# Editing a minibinder against an Lrp/AsnC family transcriptional regulator

The target is an Lrp/AsnC family transcriptional regulator: MPSTGRPQAAAGAHPPGGEPLDEVDRRILAALVEDARITNKQLSEIVGIAPSTALMRTRALSERGIITGFEAKVDLAAVGRNVQALISVRLRAHDRDQIDSFTARVPQLPGVLATFHTSGAVDYLLHIAVGSTEELRDWVLDNLATDPVVGHTETTLVFERIPGPGPLPA

The starting binder, our first baseline, is: GPVFVVDVTKGDEEDVIRQVKEVQKEIREYRKKNGPSASFSVKIISEYGQAELLRLALDLILSFLEELQ

Structure prediction before any mutation:
């Protein structure tokens, strides 16, 4: 066989844990991203495959960890979480146990929508949503400012989170 | 948008209050020039051991931002 060079394709050439995604898988993912409650019948019709194939392929995507789950999109204001913030945190400690304790506890605190472990000048970026400015103040003080492992914080109010077009490449 | 900063690591309570008053003034001027919907951010910087100054800065800034809305 002539040695054809491996294509240096853009991102997404091979997902972890298995075979590459083919066009059928990509169309299934696109349909589910648009409407996660789509019926298997509708999915099979949109993708142009048999219903048994759509079911099997969708299950395989879940079993491989390509589809990581389903969740409702919830209006934060409707559930009383009108105040959002981004909090940059730089840890003071070099003790592995203190870092591990912070990483295990803080991302799971009430109000945390997401945690990003970042490179560079800060260690973490927390996305918080709470019910009031007073609750935000108390959250920061109680959970960060009084924790000796936390060396530096920067708190920025979020006026609006604007969702992007989703996880799939064009 | 512009980022307005209150840095509680740079002084005492009087310095925090002064910074907050200046930030409030700058935000009002910015909104007057650019409209009430103009985007900006406020960042409050703190280090360990400054919980009381951080409380003061958060109280003043968050109350102010709530009034603007």
């Amino acid at each position: 066989m002539p040695s054809t060079g491996r294509p240096q394709a853009a991102a997404g050439a091979h997902p972890p844990g298995g075979e590459p995604l083919d066009e059928v898988d990509r169309r299934i993912l696109a349909a589910l991203v648009e409407d996660a409650r789509i019926t298997n019948k509708q999915l099979s019709e949109i993708v142009g495959i048999a219903p048994s194939t759509a079911l099997m392929r969708t299950r395989a995507l879940s079993e491989r960890g390509i589809i990581t789950g389903f969740e409702a999109k919830v209006d934060l204001a409707a559930v009383g979480r009108n105040v959002q913030a981004l909090i940059s945190v730089r840890l003071r400690a070099h003790d592995r146990d203190q870092i591990d304790s912070f990483t295990a506890r803080v991302p799971q605190l009430p109000g945390v929508l997401a945690t990003f472990h970042t490179s560079g000048a800060v260690d973490y970026l927390l996305h918080i949503a709470v019910g009031s400015t007073e609750e935000l103040r108390d959250w920061v003080l109680d959970n960060l400012a009084t924790d000796p492992v936390v060396g530096h914080t920067e708190t920025t109010l979020v006026f609006e989170r604007i969702p992007g077009p989703g996880p799939l490449p064009a | 948008g512009p980022v307005f900063v209150v840095d509680v690591t740079k002084g005492d309570e009087e310095d925090v209050i002064r910074q907050v008053k200046e930030v409030q003034k700058e935000i009002r001027e910015y909104r007057k020039k650019n409209g009430p919907s103009a985007s900006f951010s406020v960042k409050i910087i703190s280090e360990y051991g400054q919980a009381e100054l951080l409380r003061l800065a958060l109280d003043l800034i968050l109350s102010f931002l709530e009034e603007l809305q």

All structures and binding effects here are computed, and however plausible, none has been measured.

## V to R at position 5, Y to S at position 48

The calculation disfavors this mutant. Binder V5, on the first strand, has no lasting target contact, but loop residue Y48 rests against target R92, D147 and P148. Losing that ring may be costly, though the mutant cannot be placed reliably enough to tell.

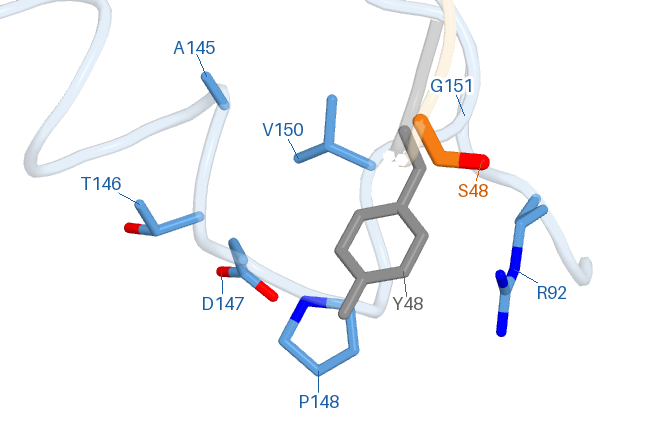
Y to S at position 48 near target R92, D147 and P148, with the old side chain gray, the new one orange and the target blue. Only one of the repeated predictions is pictured each time, with dashes for its possible hydrogen bonds; a bond that most other predictions lack is treated as absent in the text.

## S to I at position 46, R to Y at position 55

This pair is strongly disfavored. On the binder's second strand, S46 shares a backbone hydrogen bond with target T153, while R55, on the second helix, touches target L141. Branching or a rigid ring might crowd these sites, but the new arrangement is uncertain.

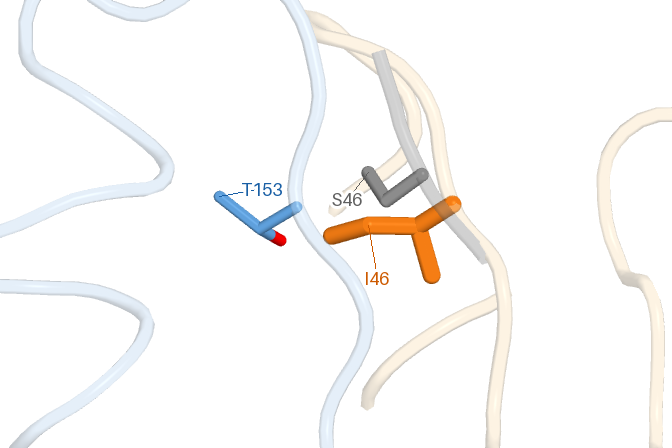
S to I at position 46, beside target T153.

## Y to F at position 48, L to G at position 65

The calculation prefers the baseline, and the mutant's contacts are unresolved. Phenylalanine keeps the ring at binder position 48, whereas glycine removes the side chain that meets target L157 and tends to destabilize helices. That makes glycine the likelier cause.

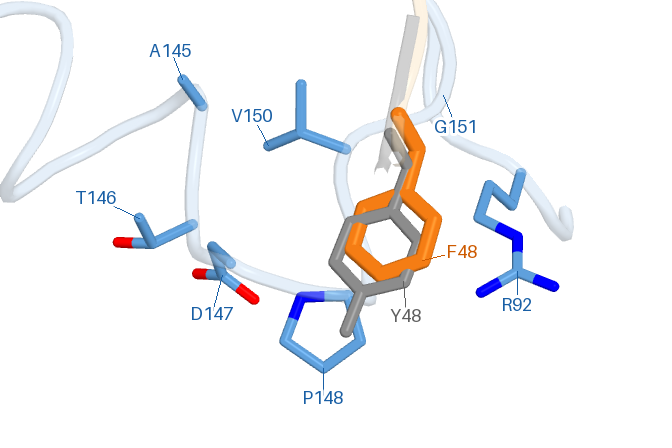
Y to F at position 48, near target R92, D147 and P148.

## K to R at position 43, E to L at position 47

Together these edits are disfavored. Binder K43 forms a salt bridge with target E154, and E47 only grazes target G151 and H152. Arginine preserves a charge and leucine removes one, but without a dependable model of the complex the cause stays open.

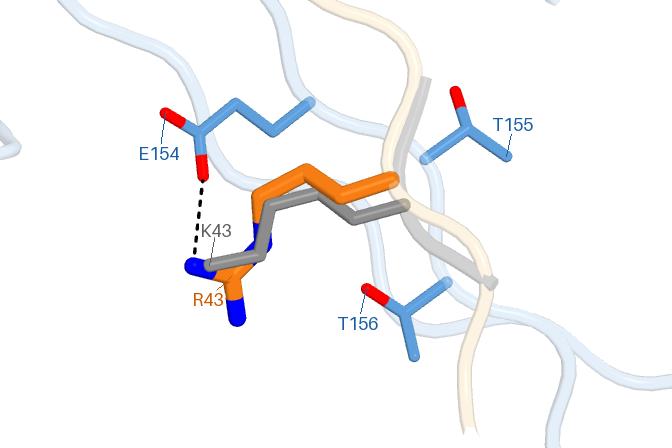
K to R at position 43, beside target E154, T155 and T156.

## V to I at position 6, F to Y at position 40

The calculation favors this mutant, and both edits enter the baseline. Binder position 6 has no persistent target contact before or after, and loop residue Y40 lies against target F159 as phenylalanine did. The contacts at these positions do not explain the gain.

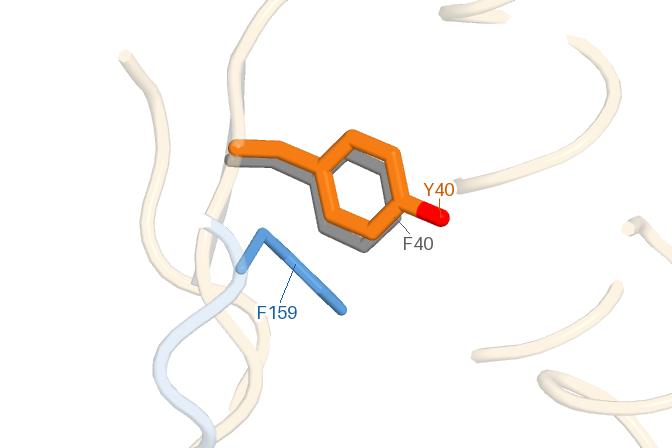
F to Y at position 40, beside target F159.

## I to Y at position 44, I to Y at position 45

The double tyrosine mutant is heavily disfavored and finds no convincing placement. In the baseline, I44 pairs its backbone with target T155 and I45 leans on target E154. Large rings may not fit where the binder's strand runs alongside the target's.

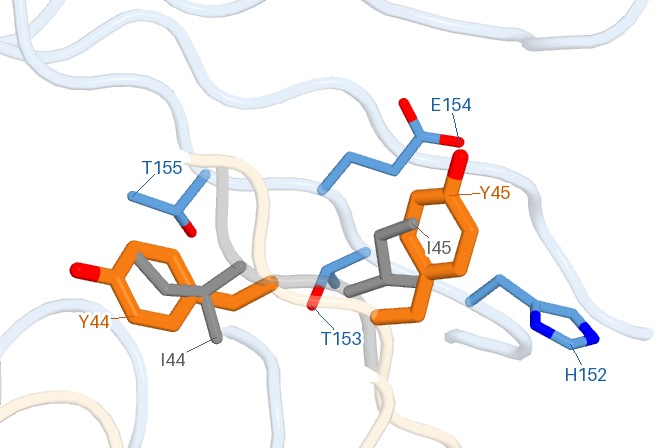
I to Y at positions 44 and 45, along target H152 to T155.

## Y to S at position 48, R to K at position 55

This combination is disfavored. Binder S48 keeps the backbone bond to target G151 and hydrogen bonds to target R92, but loses the ring's contact with target D147 and P148. Binder K55 still touches target L141, and S46 gains a hydrogen bond to target T153. The added bonds apparently fail to make up for what is lost.

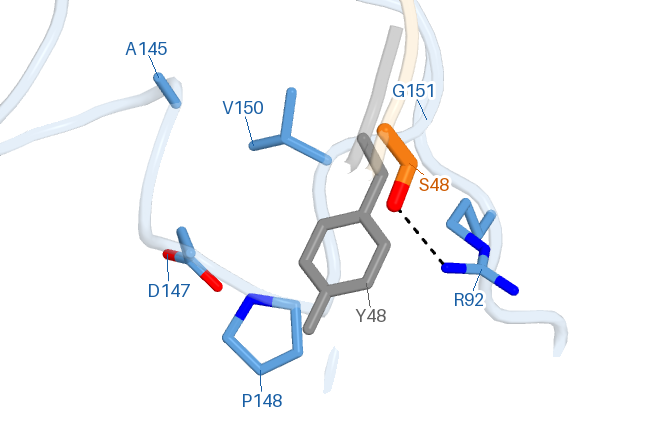
Y to S at position 48, near target R92, P148 and G151.

## V to Y at position 42, E to T at position 47

The calculation comes down strongly against this mutant. In the baseline, V42 bonds through its backbone to target L157, and E47 rests on target H152. A bulky tyrosine could disturb the strand pairing, although no trustworthy structure shows it.

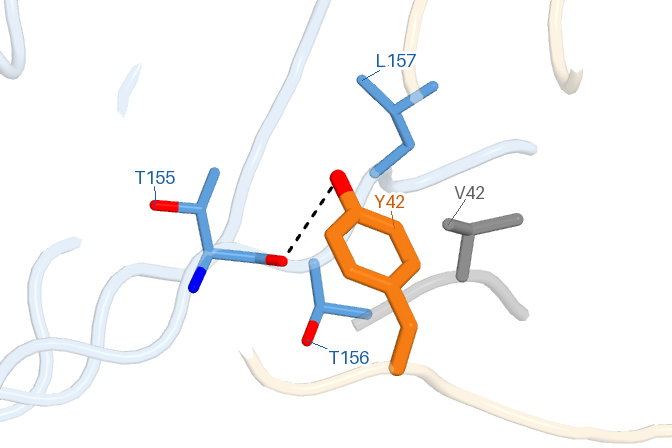
V to Y at position 42, beside target T155, T156 and L157.

## A to E at position 51, L to F at position 54

These helix edits are strongly disfavored, leaving the binder's placement in doubt. Binder A51 brushes target L141 and A145, and L54 sits against the same leucine. This nonpolar patch may be a poor home for a new charge, a larger ring, or both.

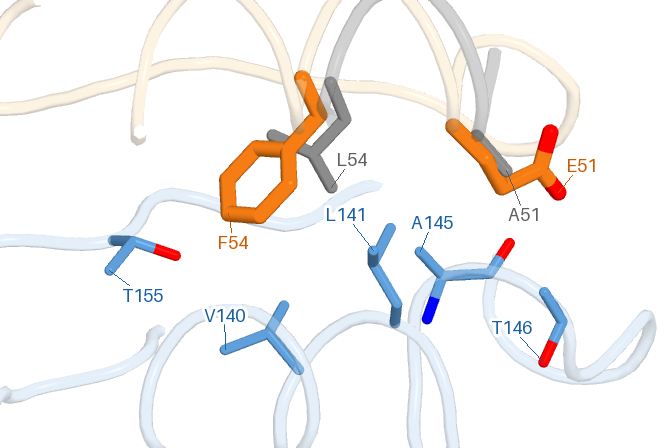
A to E at position 51 and L to F at position 54, near target L141 and A145.

## E to D at position 47, A to P at position 51

The baseline is favored over this mutant. Binder D47 and the backbone of S46 both gain hydrogen bonds to target H152, while P51 only skims target L141. Proline restricts the backbone and may strain the helix enough to outweigh those bonds.

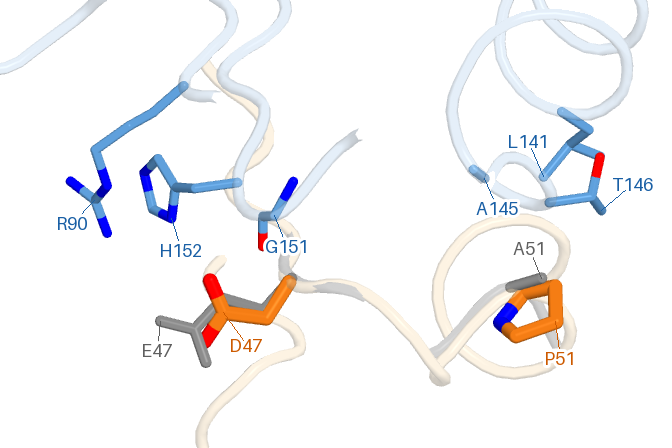
E to D at position 47 and A to P at position 51, near target H152 and L141.

## S to A at position 46, Y to R at position 48

The calculation is essentially indifferent, so the baseline stays. The backbone bonds to target T153 and G151 survive. Binder R48 still lies against target R92 despite their like charges, which suggests that a long side chain can partly stand in for the ring.

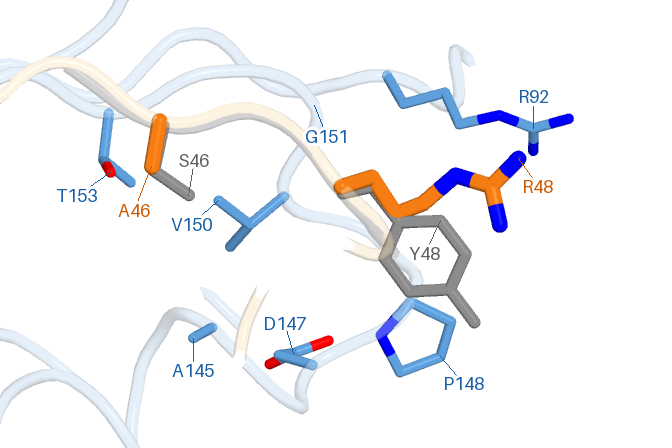
S to A at position 46 and Y to R at position 48, near target T153 and R92.

## K to R at position 43, Y to R at position 48

This mutant is disfavored. Binder R43 keeps the salt bridge to target E154 and adds a hydrogen bond to target T156, while R48 again sits by the positive target R92. Comparison with the previous mutant casts suspicion on R43, though its contacts reveal no defect.

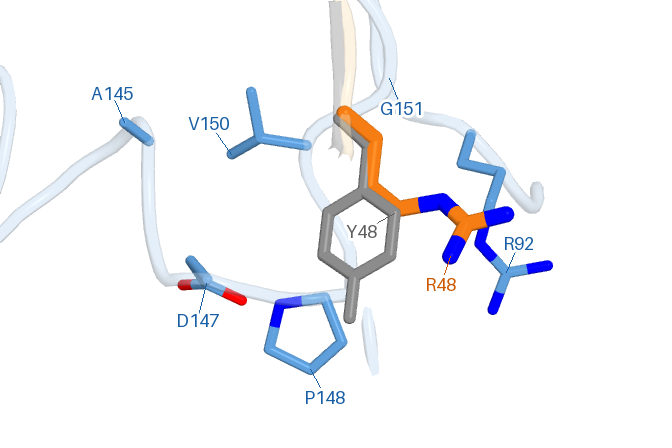
Y to R at position 48, near target R92 and G151.

## V to I at position 42, K to N at position 43

The calculation disfavors the pair. Binder I42 preserves the backbone bond to target L157, and E66 gains contact with target T133. However, N43 offers target E154 only a hydrogen bond in place of lysine's salt bridge and packing, a plausible source of the loss.

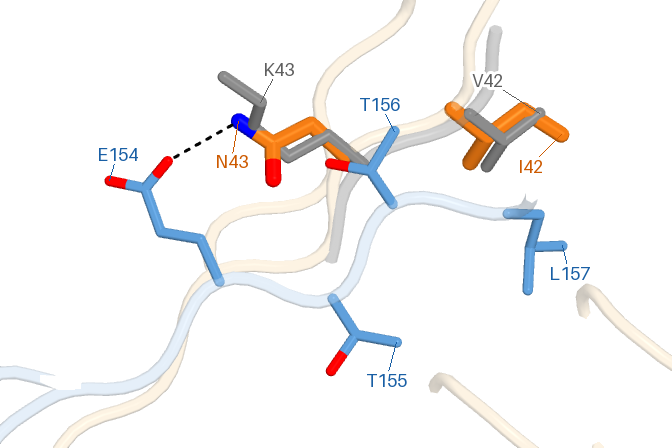
V to I at position 42 and K to N at position 43, along target E154 to L157.

## E to D at position 47, L to F at position 58

This mutant is favored and becomes the baseline. Binder F58 keeps leucine's contacts with target R137 and V140 and also reaches target T155, so the ring may better fill the space between the target's helix and strand. Binder D47 hydrogen bonds to target H152, where glutamate simply rested.

Elsewhere, binder S46 gains hydrogen bonds to target H152 and T153, and R55 gains a salt bridge to target D138. Binder D59 and L62 lose packing against target R137 and L136, respectively. D47 was disfavored alongside P51, and neither edit here is tested alone, so the credit belongs to the pair.

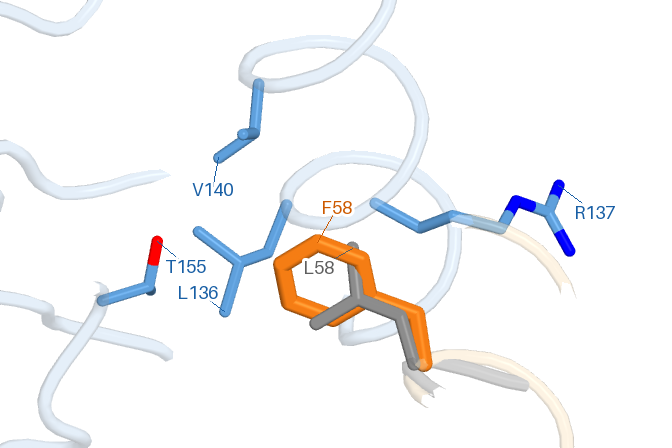
L to F at position 58, among target L136, R137, V140 and T155.

## F to V at position 58, D to L at position 59

The calculation strongly disfavors these edits and yields no reliable complex. Valine is much smaller than the ring at binder position 58, and leucine cannot reproduce the salt bridge from D59 to target R137. Either loss could matter.

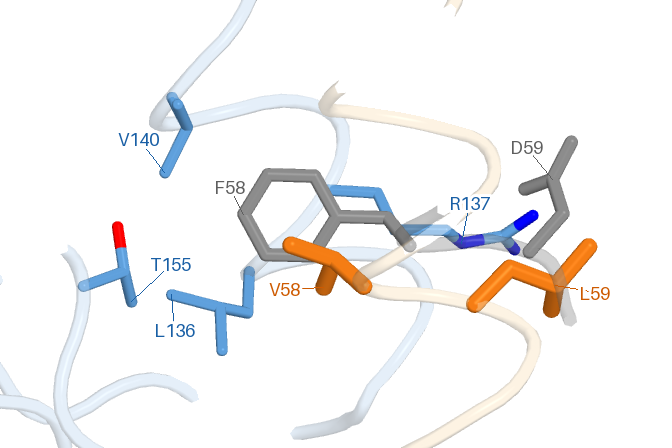
F to V at position 58 and D to L at position 59, near target R137 and V140.

## I to L at position 45, S to T at position 46

This mutant is disfavored by a wide margin. Binder L45 still touches target E154, and T46 keeps the backbone bonds but loses serine's additional hydrogen bond to target T153. An earlier mutant tolerated alanine here, so that loss hardly explains so large a drop. The altered branching may fit poorly.

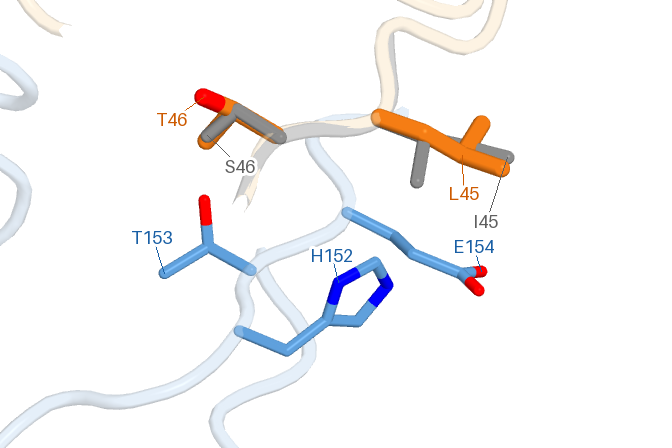
I to L at position 45 and S to T at position 46, along target H152 to E154.

## K to G at position 43, L to I at position 54

The baseline is strongly preferred, and how this mutant would dock is unclear. Glycine gives up the salt bridge to target E154 and may loosen the binder's strand. Isoleucine reshapes the side chain facing target L141 and generally suits helices less well than leucine.

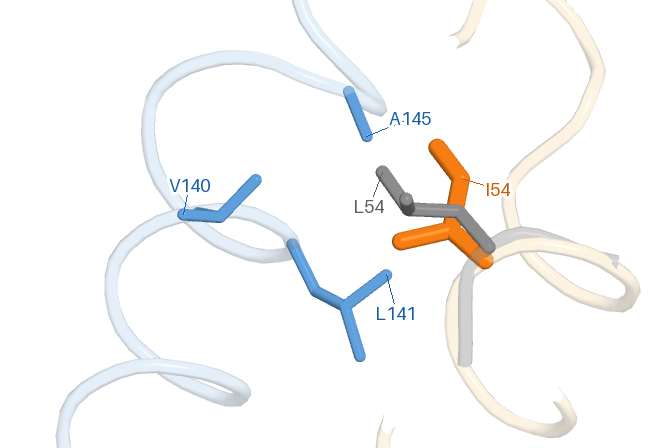
L to I at position 54, near target V140, L141 and A145.

## F to N at position 58, L to I at position 62

These edits are heavily disfavored, with no clear binding arrangement. Asparagine puts a small polar group where the binder's ring met target V140, probably sacrificing nonpolar packing. Isoleucine may also upset the fit that binder L62 had against target T133 and L157.

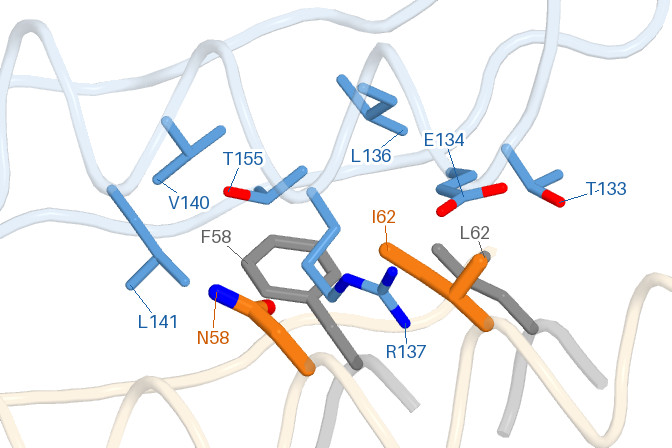
F to N at position 58 and L to I at position 62, near target T133, R137 and V140.

## S to P at position 39, E to D at position 66

The calculation favors this mutant, and both edits are kept. Binder position 39 has no stable target contact as either residue. Like glutamate before it, D66 touches and hydrogen bonds to target T133 while lying near the negative target E134. Proline might stiffen the binder's loop, but these unchanged contacts leave the gain unexplained.

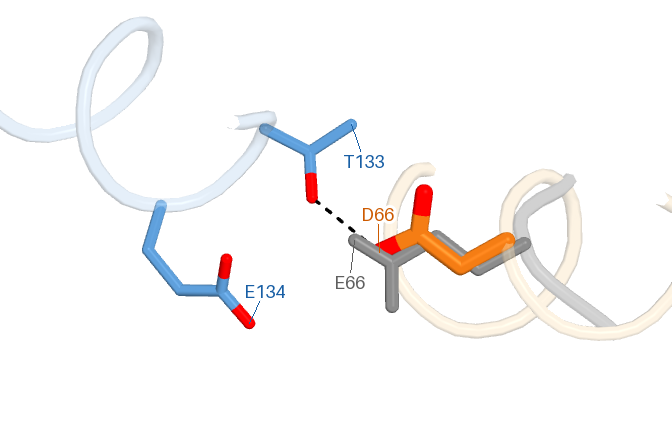
E to D at position 66, beside target T133 and E134.

## The final design

The best design overall is: GPVFVIDVTKGDEEDVIRQVKEVQKEIREYRKKNGPSAPYSVKIISDYGQAELLRLAFDLILSFLDELQ

It carries V to I at position 6, S to P at position 39, F to Y at position 40, E to D at position 47, L to F at position 58 and E to D at position 66. The calculation strongly favors it over the start and models its interface with confidence.

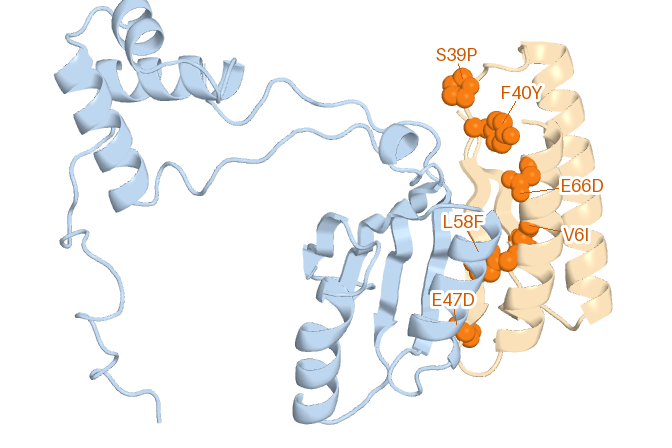
The final complex, with the target pale blue, the binder pale orange and side chains that differ from the start as orange spheres.

## What this target wants from a binder

The predictions favor a binder whose backbone at positions 42, 44, 46 and 48 pairs with target L157, T155, T153 and G151. Along this stretch they prefer lysine at 43 and isoleucine at 45 against target E154, a small residue at 46, and aspartate at 47 for target H152. Tyrosines flank the strand, with Y40 on target F159 and Y48 on target R92 and P148.

On the binder's second helix, the favored pattern is leucine at 54 against target L141, an aromatic ring at 58 reaching target V140 and T155, and leucine at 62 against target T133 and L157. Aspartates at 59 and 66 add polar links to target R137 and T133.

Because the edits come in pairs, the warnings are inferences. The predictions argue against tyrosines at binder positions 42, 44 and 45, branched side chains at 46, serine at 48, replacing K43 or L54, and shrinking F58. They also discourage glutamate or proline at 51 and glycine at 65.